# Nanobody swaps against an Acinetobacter protein

The target is an invasion associated locus B family protein from Acinetobacter.

Target sequence, possibly a single domain: MSKGPISILHVNHQYIVNIGEKHLKDNPAFIHIDNKEILQEREGLFRNGSELIKQFKGGNYAFTRFQNNKKQLIENKISLDGFTDAFNDMEAQFSKLGADRNYSF

Starting nanobody, numbered sequentially along the chain: QVQLQESGGGLVQAGGSLRLSCAASGTDFSINLHGWYRQAPGKEREFVATIQKRRKTSYADSVKGRFTISRDNAKNTVYLQMNSLKPEDTAVYYCAVDSPRGFFETYWGQGTQVTVSS

Predicted starting complex, target first:
């Protein structure tokens, strides 16, 4: 995943949300939506991504921070404008194809 | 406005222990805490440890098993217990939070120096 700082993988009716890439081993990535609590997971891997997706749908901006494998701190501000529509389109295509989907933004 | 006060640093021999504290005002650690970071001279600042509202913790690989993060919600204070210290742990240690309104700014404390002699 070398695209946007956030990606969503939909497999087996579950959502995995990935924050960032090329993480320093075992370091967390952090994310919060607008002024909500900061969430973190090791290497940005949110295996139970449904709560976070609900926040994406209801939010204006996601803010992310992680440290990459070159020890650089990477920070992003990501607009959530249009997320719900893009997410619904991904869902429609998943249902049609019966296959895993990856959406990055 | 956010204010952070780190304390507890000092000079210690290798194998020793220190306990760092970071007390905050103007922010709520249960929402805005990133955790502890450190910076050695000539190096980039690096993540050390964090604790979430439900006490989920994460540690840098280099400190696992030696450092323990904890917090006291009533005092809006986070702690870093550092055991089995090594010369490589020598750095200025910072606590870090986001702005209460979220976005673009990380607030760093002034830091507390930890020096581990061999």
């Amino acid at each position: 995943m070398s695209k946007g700082p956030i990606s969503i993988l939909h497999v087996n009716h579950q959502y995995i949300v990935n924050i960032g890439e090329k993480h320093l081993k075992d370091n967390p990535a952090f994310i919060h939506i607008d002024n909500k609590e900061i969430l973190q997971e090791r290497e940005g891997l949110f295996r139970n991504g449904s709560e976070l997706i609900k926040q994406f749908k209801g939010g204006n901006y996601a803010f992310t921070r992680f440290q990459n494998n070159k020890k650089q701190l990477i920070e992003n501000k990501i607009s959530l404008d249009g997320f719900t529509d893009a997410f619904n389109d991904m869902e429609a295509q998943f249902s049609k194809l019966g296959a895993d989907r990856n959406y990055s933004f | 406005q956010v204010q952070l006060q780190e304390s507890g640093g000092g000079l210690v021999q290798a194998g020793g222990s220190l306990r760092l504290s970071c007390a905050a005002s103007g922010t709520d650690f249960s929402i805005n805490l990133h955790g502890w970071y450190r910076q050695a001279p000539g190096k980039e600042r690096e993540f050390v440890a964090t604790i979430q509202k439900r006490r989920k913790t994460s540690y840098a690989d280099s400190v696992k098993g030696r450092f323990t993060i904890s917090r006291d919600n009533a005092k809006n204070t986070v702690y870093l217990q550092m055991n089995s210290l090594k010369p490589e742990d020598t750095a200025v240690y910072y606590c870090a939070v986001d702005s209460p309104r979220g976005f673009f700014e990380t607030y760093w404390g002034q830091g507390t120096q930890v020096t581990v002699s061999s």

All structures and outcomes here are computed predictions, and none has been tested by experiment.

(1) The first mutant carries p.Thr57Ile, which trades a small polar side chain for a hydrophobic one in CDR2, the binder's second binding loop. The starting design is our reference, and it has no reliable placement on the target, so Thr57 has no contacts to describe. With this swap, the nanobody is predicted to bind much as the reference does. Ile57 only grazes the target's Gln40, probably too little contact to matter, and Thr57 stays.

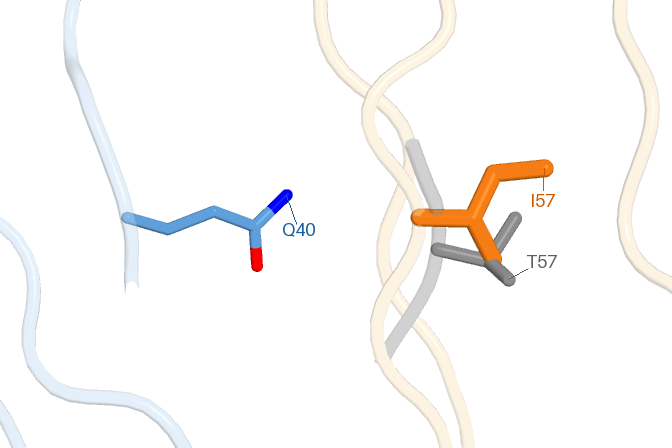
The p.Thr57Ile swap beside target Gln40, with the old side chain in gray, the new one in orange and the target in blue. Throughout, dashed lines are the polar contacts of just the one model drawn; some don't hold up in repeat predictions, and the text doesn't count them.

(2) One position along, p.Ser58Leu replaces a serine whose contacts are equally uncertain. The binder bearing it is predicted to stick to the target far better than the reference. Leu58 rests against the target's Pro28, Gln40, Glu41 and Arg42, all on strands. A proline ring and the carbon stems of long polar side chains can make a good seat for leucine, which may be what settles the binder in place. This mutant becomes the reference.

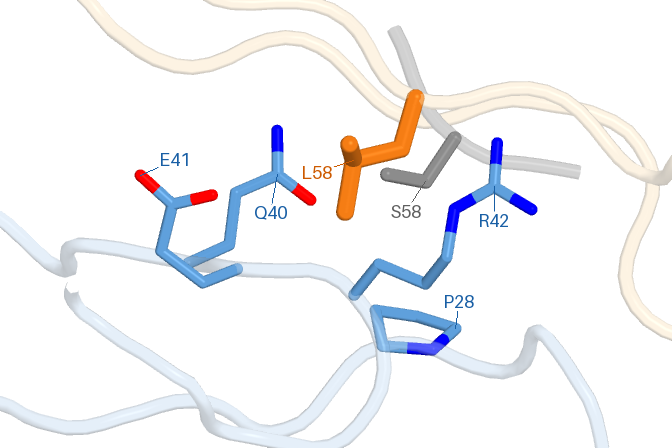
The p.Ser58Leu swap with target Pro28, Gln40, Glu41 and Arg42.

(3) Next, p.Leu58Met puts a longer, unbranched side chain where leucine meets the target's Pro28, Gln40, Glu41 and Arg42. The swap weakens predicted binding. Methionine reaches the same residues, so the contacts alone do not explain the drop. It may fit less snugly or lose more freedom on binding. Leu58 stays.

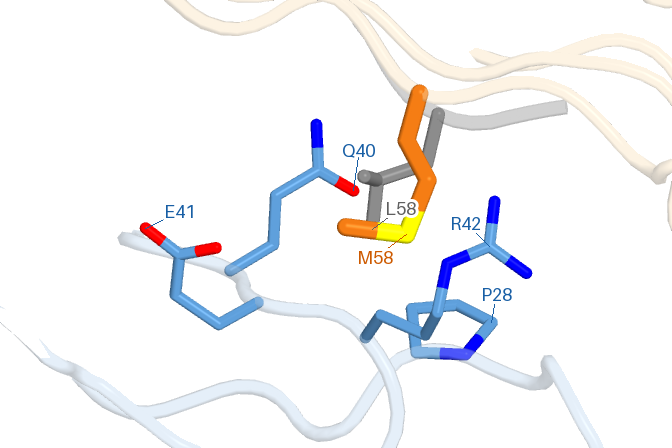
The p.Leu58Met swap with target Pro28, Gln40, Glu41 and Arg42.

(4) The p.Thr50His swap enlarges a CDR2 residue that lies against the target's Phe30 and hydrogen bonds to its Gln40. Predicted binding after the change: greatly reduced. His50 keeps both interactions and also presses on Gln40, as the binder's Gln52 now does. However, the backbone of binder Lys56 loses its hydrogen bond to Gln40, and binder Leu58 parts from target Glu41. The ring probably crowds a spot that suits the smaller threonine, which is kept.

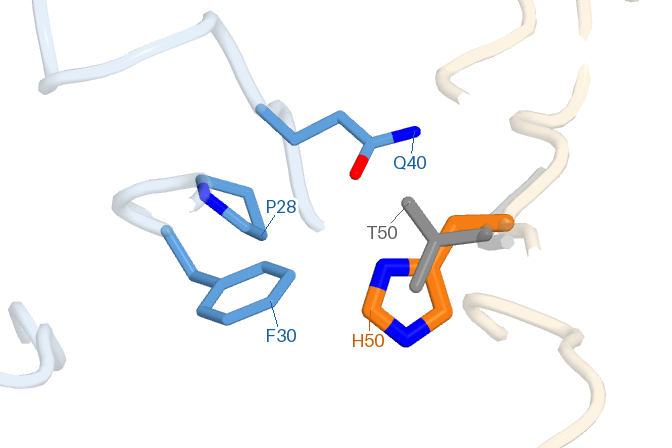
The p.Thr50His swap with target Pro28, Phe30 and Gln40.

(5) In CDR3, p.Asp98Tyr replaces an aspartate that forms a salt bridge with the target's Arg65. This swap is expected to strengthen the complex. Tyr98 gives up the salt bridge and lies against target Phe30. Elsewhere, the binder's Leu33 and Gln52 gain contact with target Gln40, and Gln52 hydrogen bonds to target Glu37. Covering an aromatic ring may be worth more here than a charge pair that competes with water. The new reference carries Leu58 and Tyr98.

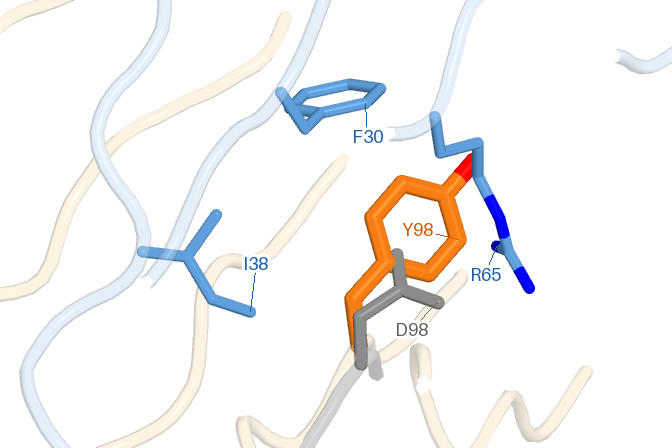
The p.Asp98Tyr swap with target Phe30, Ile38 and Arg65.

(6) Further along CDR3, p.Pro100Thr changes a proline nestled against the target's His32, Asn35, Lys36 and Ile38. Carrying threonine, the nanobody is predicted to be a weaker binder than the reference. Thr100 loses touch with Lys36, and the backbones of binder Gly102 and Phe103 no longer hydrogen bond to target His32. Proline's rigid ring likely holds the loop in a shape that offers those bonds, and Pro100 is retained.

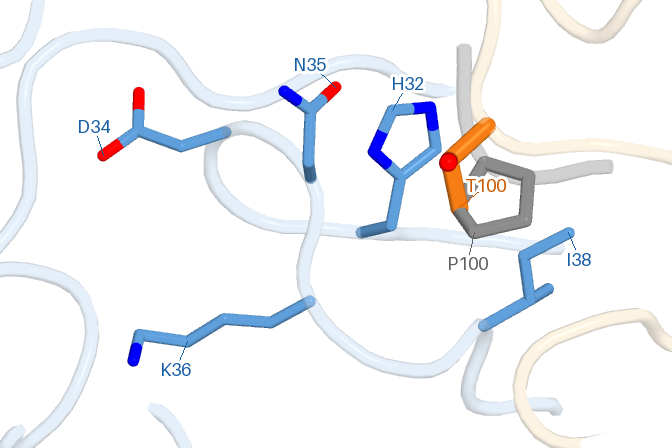
The p.Pro100Thr swap with target His32, Asp34, Asn35, Lys36 and Ile38.

(7) With p.Leu58Asn, a polar side chain replaces the leucine, which in the current reference touches the target's Pro28, Gln40 and Glu41. The mutant is predicted to stick about as well as the reference. Asn58 contacts target Pro28, Gln40 and Arg42 and hydrogen bonds to Gln40. The binder's backbone gains a hydrogen bond from Asp61 to target Asp26 and loses one from Tyr59 to target Arg42. Asparagine resembles leucine in size and branching, so shape may count for more here than hydrophobicity. With no clear gain, Leu58 stays.

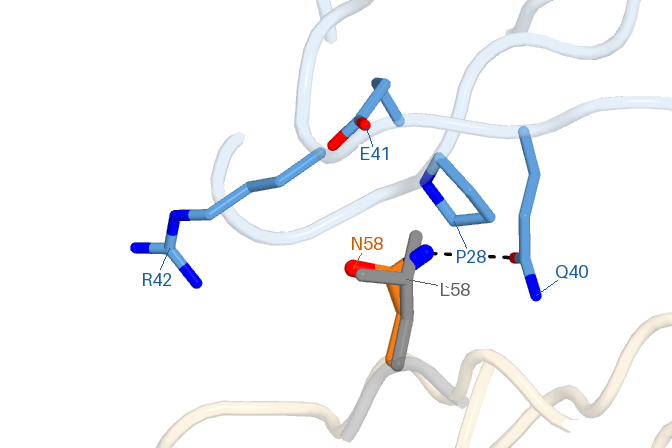
The p.Leu58Asn swap with target Pro28, Gln40, Glu41 and Arg42.

(8) The p.Tyr59Lys swap adds a positive charge at a CDR2 position whose backbone hydrogen bonds to the target's Arg42. It leaves predicted binding essentially unchanged. Lys59 makes the same bond, which needs no particular side chain. Binder Lys56 gains a hydrogen bond to the backbone of target Gln40, and binder Lys64 is no longer near the like-charged Arg42, but these shifts bring no evident benefit. The reference stands.

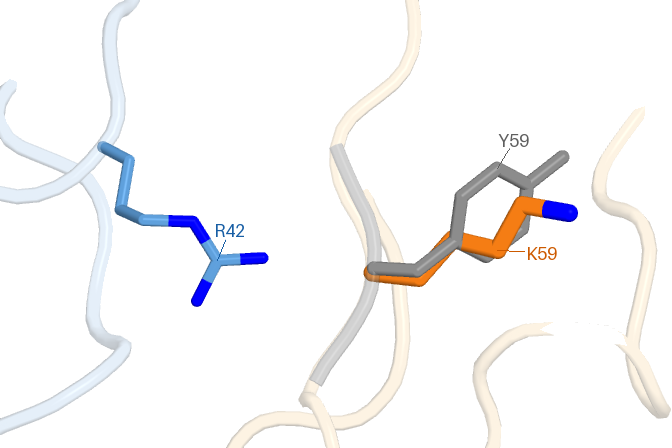
The p.Tyr59Lys swap with target Arg42.

(9) In p.Lys53Tyr, an aromatic ring replaces a CDR2 lysine that leans on the target's Glu37 and hydrogen bonds to it through the backbone. Predicted binding after the swap: about the same. Tyr53 preserves both interactions, which suggests that the lysine's charge adds little despite the nearby acid. The swap is not kept.

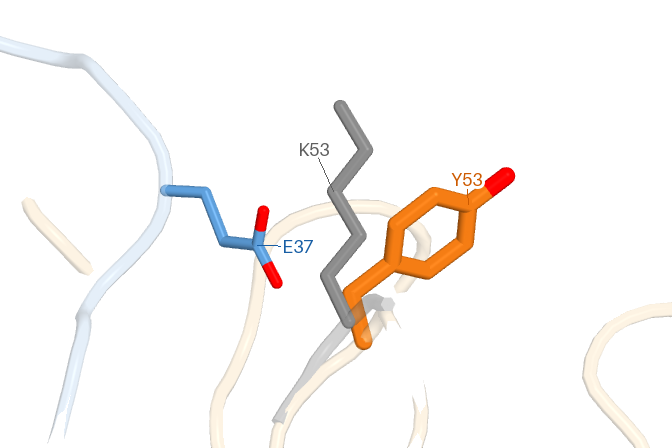
The p.Lys53Tyr swap with target Glu37.

(10) The p.Tyr59Gln swap puts a neutral amide in place of the tyrosine, whose only link to the target is its backbone bond to Arg42. This is expected to leave the complex about as stable as before. Gln59 holds the same bond, again pointing to the main chain as the working part of this residue. Tyr59 remains.

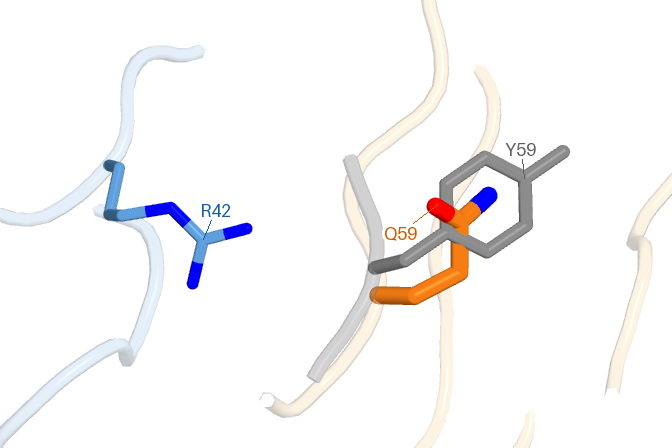
The p.Tyr59Gln swap with target Arg42.

(11) In CDR3, p.Phe104Leu shrinks a residue that touches the target's Phe30, Ile31, His32, Ile38, Phe63, Thr64 and Arg65, with a backbone hydrogen bond to Arg65. Carrying leucine, the binder is predicted to be little different from the reference. Leu104 keeps that bond and still meets Phe30, His32, Ile38 and Arg65. Nearby, binder Pro100 loses target Asn35, and binder Phe103 loses its contact with target Phe63 and its backbone bond to His32. Covering the middle of this patch may be enough, but the reference keeps Phe104.

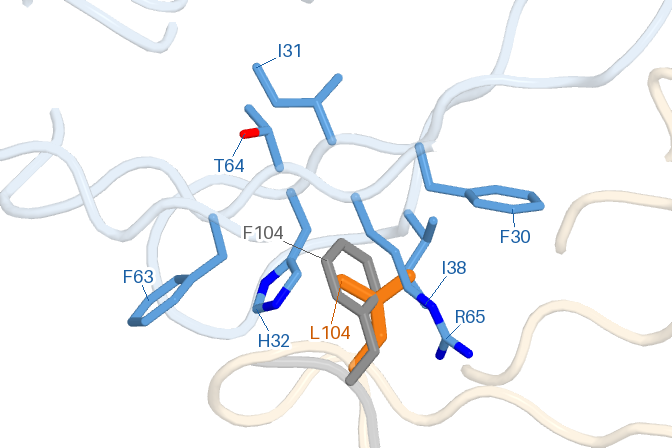
The p.Phe104Leu swap with target Phe30, Ile31, His32, Ile38, Phe63, Thr64 and Arg65.

(12) The p.Arg54Ala swap trims a CDR2 arginine that lies along the target's Glu37, forming both a salt bridge and a backbone hydrogen bond with it. The binder bearing alanine is modelled as sticking about as well as the reference. Only the backbone bond survives. The salt bridge seems to contribute little, as is common for charge pairs open to water. Arg54 stays.

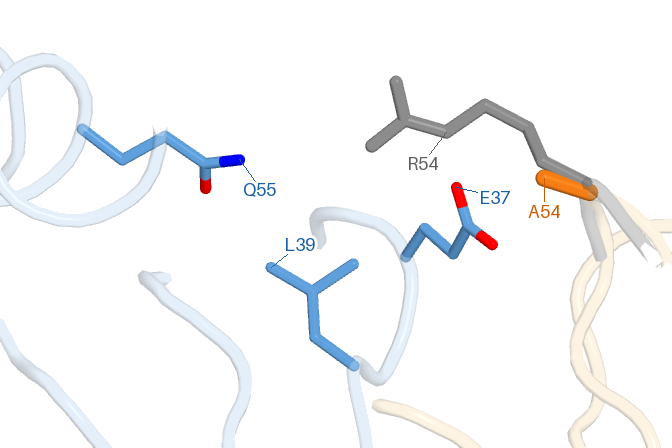
The p.Arg54Ala swap with target Glu37, Leu39 and Gln55.

(13) In CDR1, p.Leu33Val shortens a side chain that meets the target's Phe30, Ile38 and Gln40. The swap makes no real difference to predicted binding. Val33 keeps the two hydrophobic partners but falls short of Gln40. Binder Gln52 also loses its packing against Gln40, and binder Arg54 its backbone bond to target Glu37. In possible compensation, binder Ile31 gains contact with Glu37 and a hydrogen bond between its backbone and that of target Ile38. Leu33 is retained.

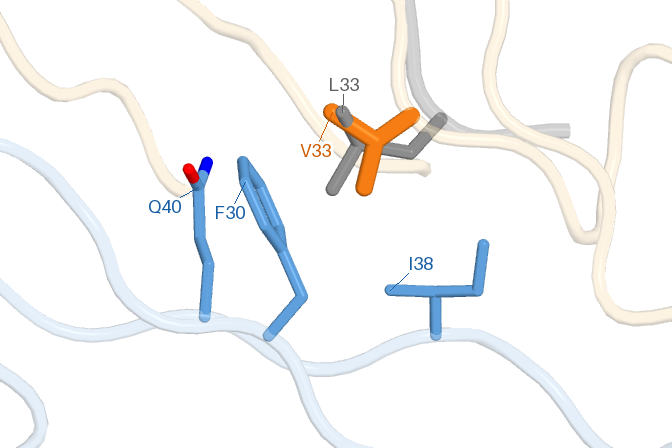
The p.Leu33Val swap with target Phe30, Ile38 and Gln40.

(14) The p.Gln52Pro swap removes a CDR2 glutamine that touches the target's Leu39 and Gln40 and hydrogen bonds to its Glu37 and the backbone of Gln40. Computed binding afterward: roughly unchanged. Pro52 touches only Gln40. Binder Lys53 and Arg54 lose their backbone bonds to Glu37, and binder Glu44 loses a salt bridge with target Lys71. New backbone bonds from binder Thr50 to target Gln40 and from binder Phe103 to target Arg65 may offset those losses. The reference stands.

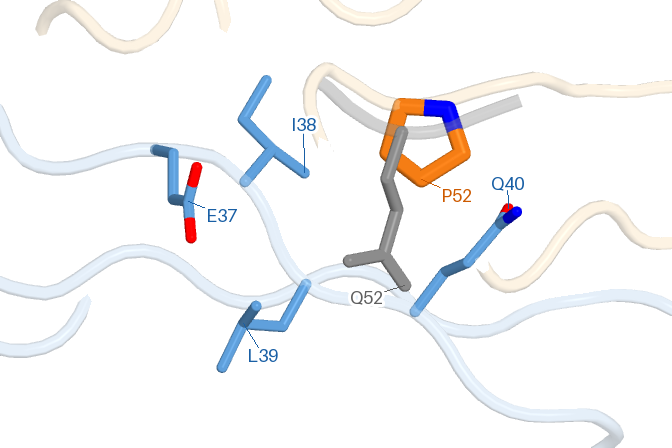
The p.Gln52Pro swap with target Glu37, Ile38, Leu39 and Gln40.

(15) With p.Arg54Gly, the side chain that pairs with the target's Glu37 is removed altogether. The complex is expected to be about as stable as the reference. Gly54 still makes the backbone hydrogen bond to Glu37, and, as with alanine, the arginine side chain appears dispensable. The swap is not carried forward.

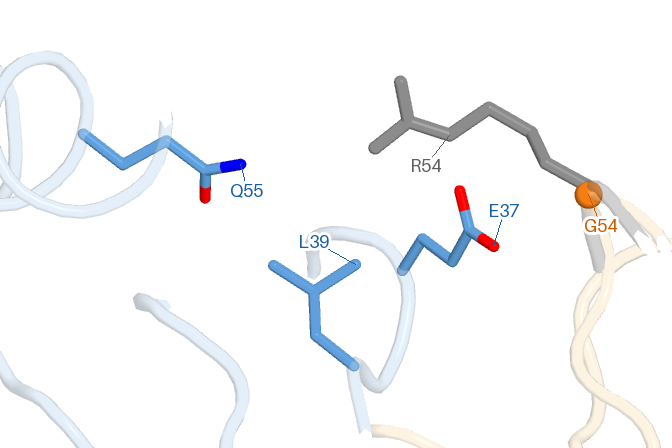
The p.Arg54Gly swap with target Glu37, Leu39 and Gln55.

(16) The p.Leu58Phe swap brings an aromatic ring to leucine's place against the target's Pro28, Gln40 and Glu41. Carrying it, the nanobody is predicted to be a far weaker binder than the reference. Phe58 leaves Gln40 and Glu41 and lies against target Asp26, Asn27, Pro28 and Arg42. Binder Phe47 loses contact with Asn27, and the hydrogen bonds from binder Gln52 to target Glu37 and from the backbone of binder Tyr59 to Arg42 disappear. The ring is probably too bulky for this seat and disturbs its neighbors. Leu58 stays.

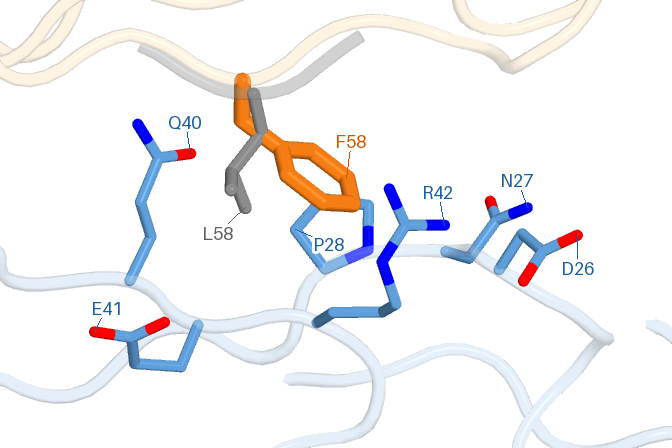
The p.Leu58Phe swap with target Asp26, Asn27, Pro28, Gln40, Glu41 and Arg42.

(17) In p.Tyr59Val, a small branched residue takes the position whose backbone bonds to the target's Arg42. This mutant is predicted to hold the target about as well as the reference. The bond persists, binder Asp61 gains a backbone bond to target Asp26, and binder Lys64 no longer sits near Arg42. Lysine, glutamine and valine all behave like tyrosine here, so the side chain probably matters little. The reference is unchanged.

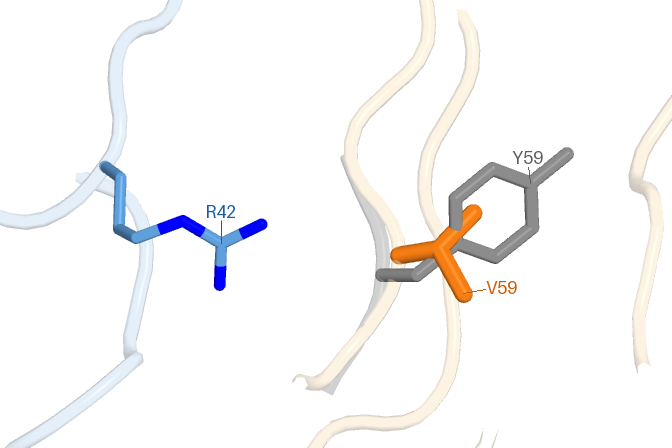
The p.Tyr59Val swap with target Arg42.

(18) The p.Leu58Pro swap puts proline where leucine touches the target's Pro28, Gln40 and Glu41. It sharply weakens predicted binding. Pro58 reaches only Gln40. Binder Lys53 and Arg54 stop resting on target Glu37, and Arg54 loses its backbone bond there, although binder Arg55 gains a salt bridge with target Glu51. Proline likely underfills the seat and distorts the CDR2 backbone, and the swap is dropped.

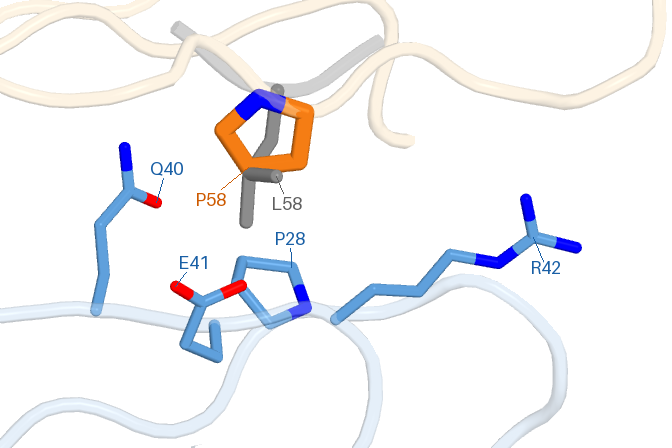
The p.Leu58Pro swap with target Pro28, Gln40, Glu41 and Arg42.

(19) The p.Gln52Asn swap takes one carbon out of the side chain that touches the target's Leu39 and Gln40 and hydrogen bonds to its Glu37 and the backbone of Gln40. Predicted binding after the swap: improved. Asn52 exchanges those contacts for a hydrogen bond to the backbone of target Ile38. The binder's Ile31, Arg54 and Leu58 gain contact with the target's Glu37, Leu39 and Arg42, respectively. Meanwhile, backbone bonds are lost from binder Lys53 and Arg54 to Glu37 and from binder Tyr59 to Arg42. The shorter amide may let the loop settle more comfortably along the target, though such mixed changes leave the cause uncertain. This mutant becomes the reference.

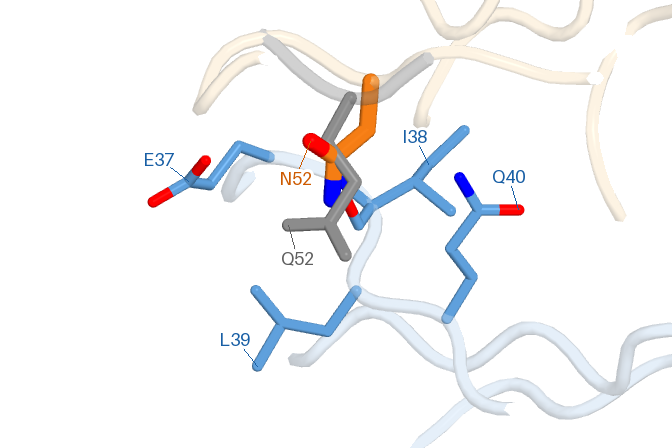
The p.Gln52Asn swap with target Glu37, Ile38, Leu39 and Gln40.

The best design overall is p.Gln52Asn + p.Ser58Leu + p.Asp98Tyr. It is predicted to bind far better than the starting nanobody, and its interface is modelled with confidence.

Final sequence: QVQLQESGGGLVQAGGSLRLSCAASGTDFSINLHGWYRQAPGKEREFVATINKRRKTLYADSVKGRFTISRDNAKNTVYLQMNSLKPEDTAVYYCAVYSPRGFFETYWGQGTQVTVSS

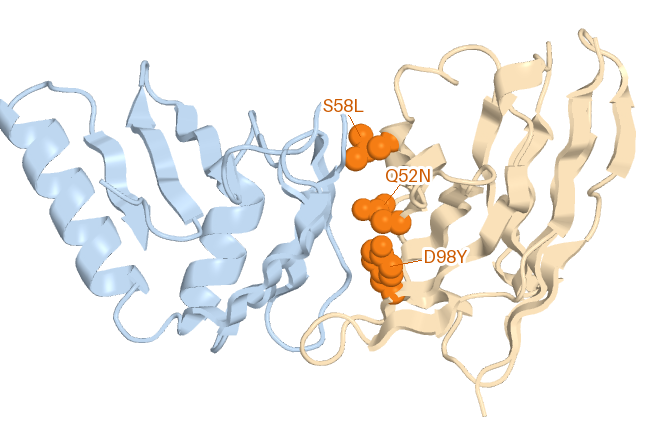
The whole final complex, with the target in pale blue, the binder in pale orange and the side chains that differ from the start as orange spheres.

The predictions favor a binder that covers the target's surface around Phe30, His32 and Ile38 while fitting closely beside its Pro28 and Gln40. The largest gain comes at binder position 58, which prefers a medium-sized, branched side chain: leucine, or about equally asparagine. At binder position 98, tyrosine against target Phe30 is favored over aspartate paired with target Arg65. At position 52, asparagine reaching the target's backbone does better than glutamine or proline. The binder's compact Thr50 and rigid Pro100 are worth keeping, though each is compared with only one alternative.

Binder positions 33 and 104 also cover the hydrophobic patch, and each tolerates a somewhat smaller hydrophobic residue. Positions 53, 54 and 59 accept every swap tried, with no predicted gain. The changes to avoid, according to the predictions, are phenylalanine, proline or a return to serine at 58 and histidine at 50, followed by methionine at 58 and threonine at 100. Overall, the predictions favor side chains that fit and preserve the shape of the loops, and they give little weight to the salt bridges tested.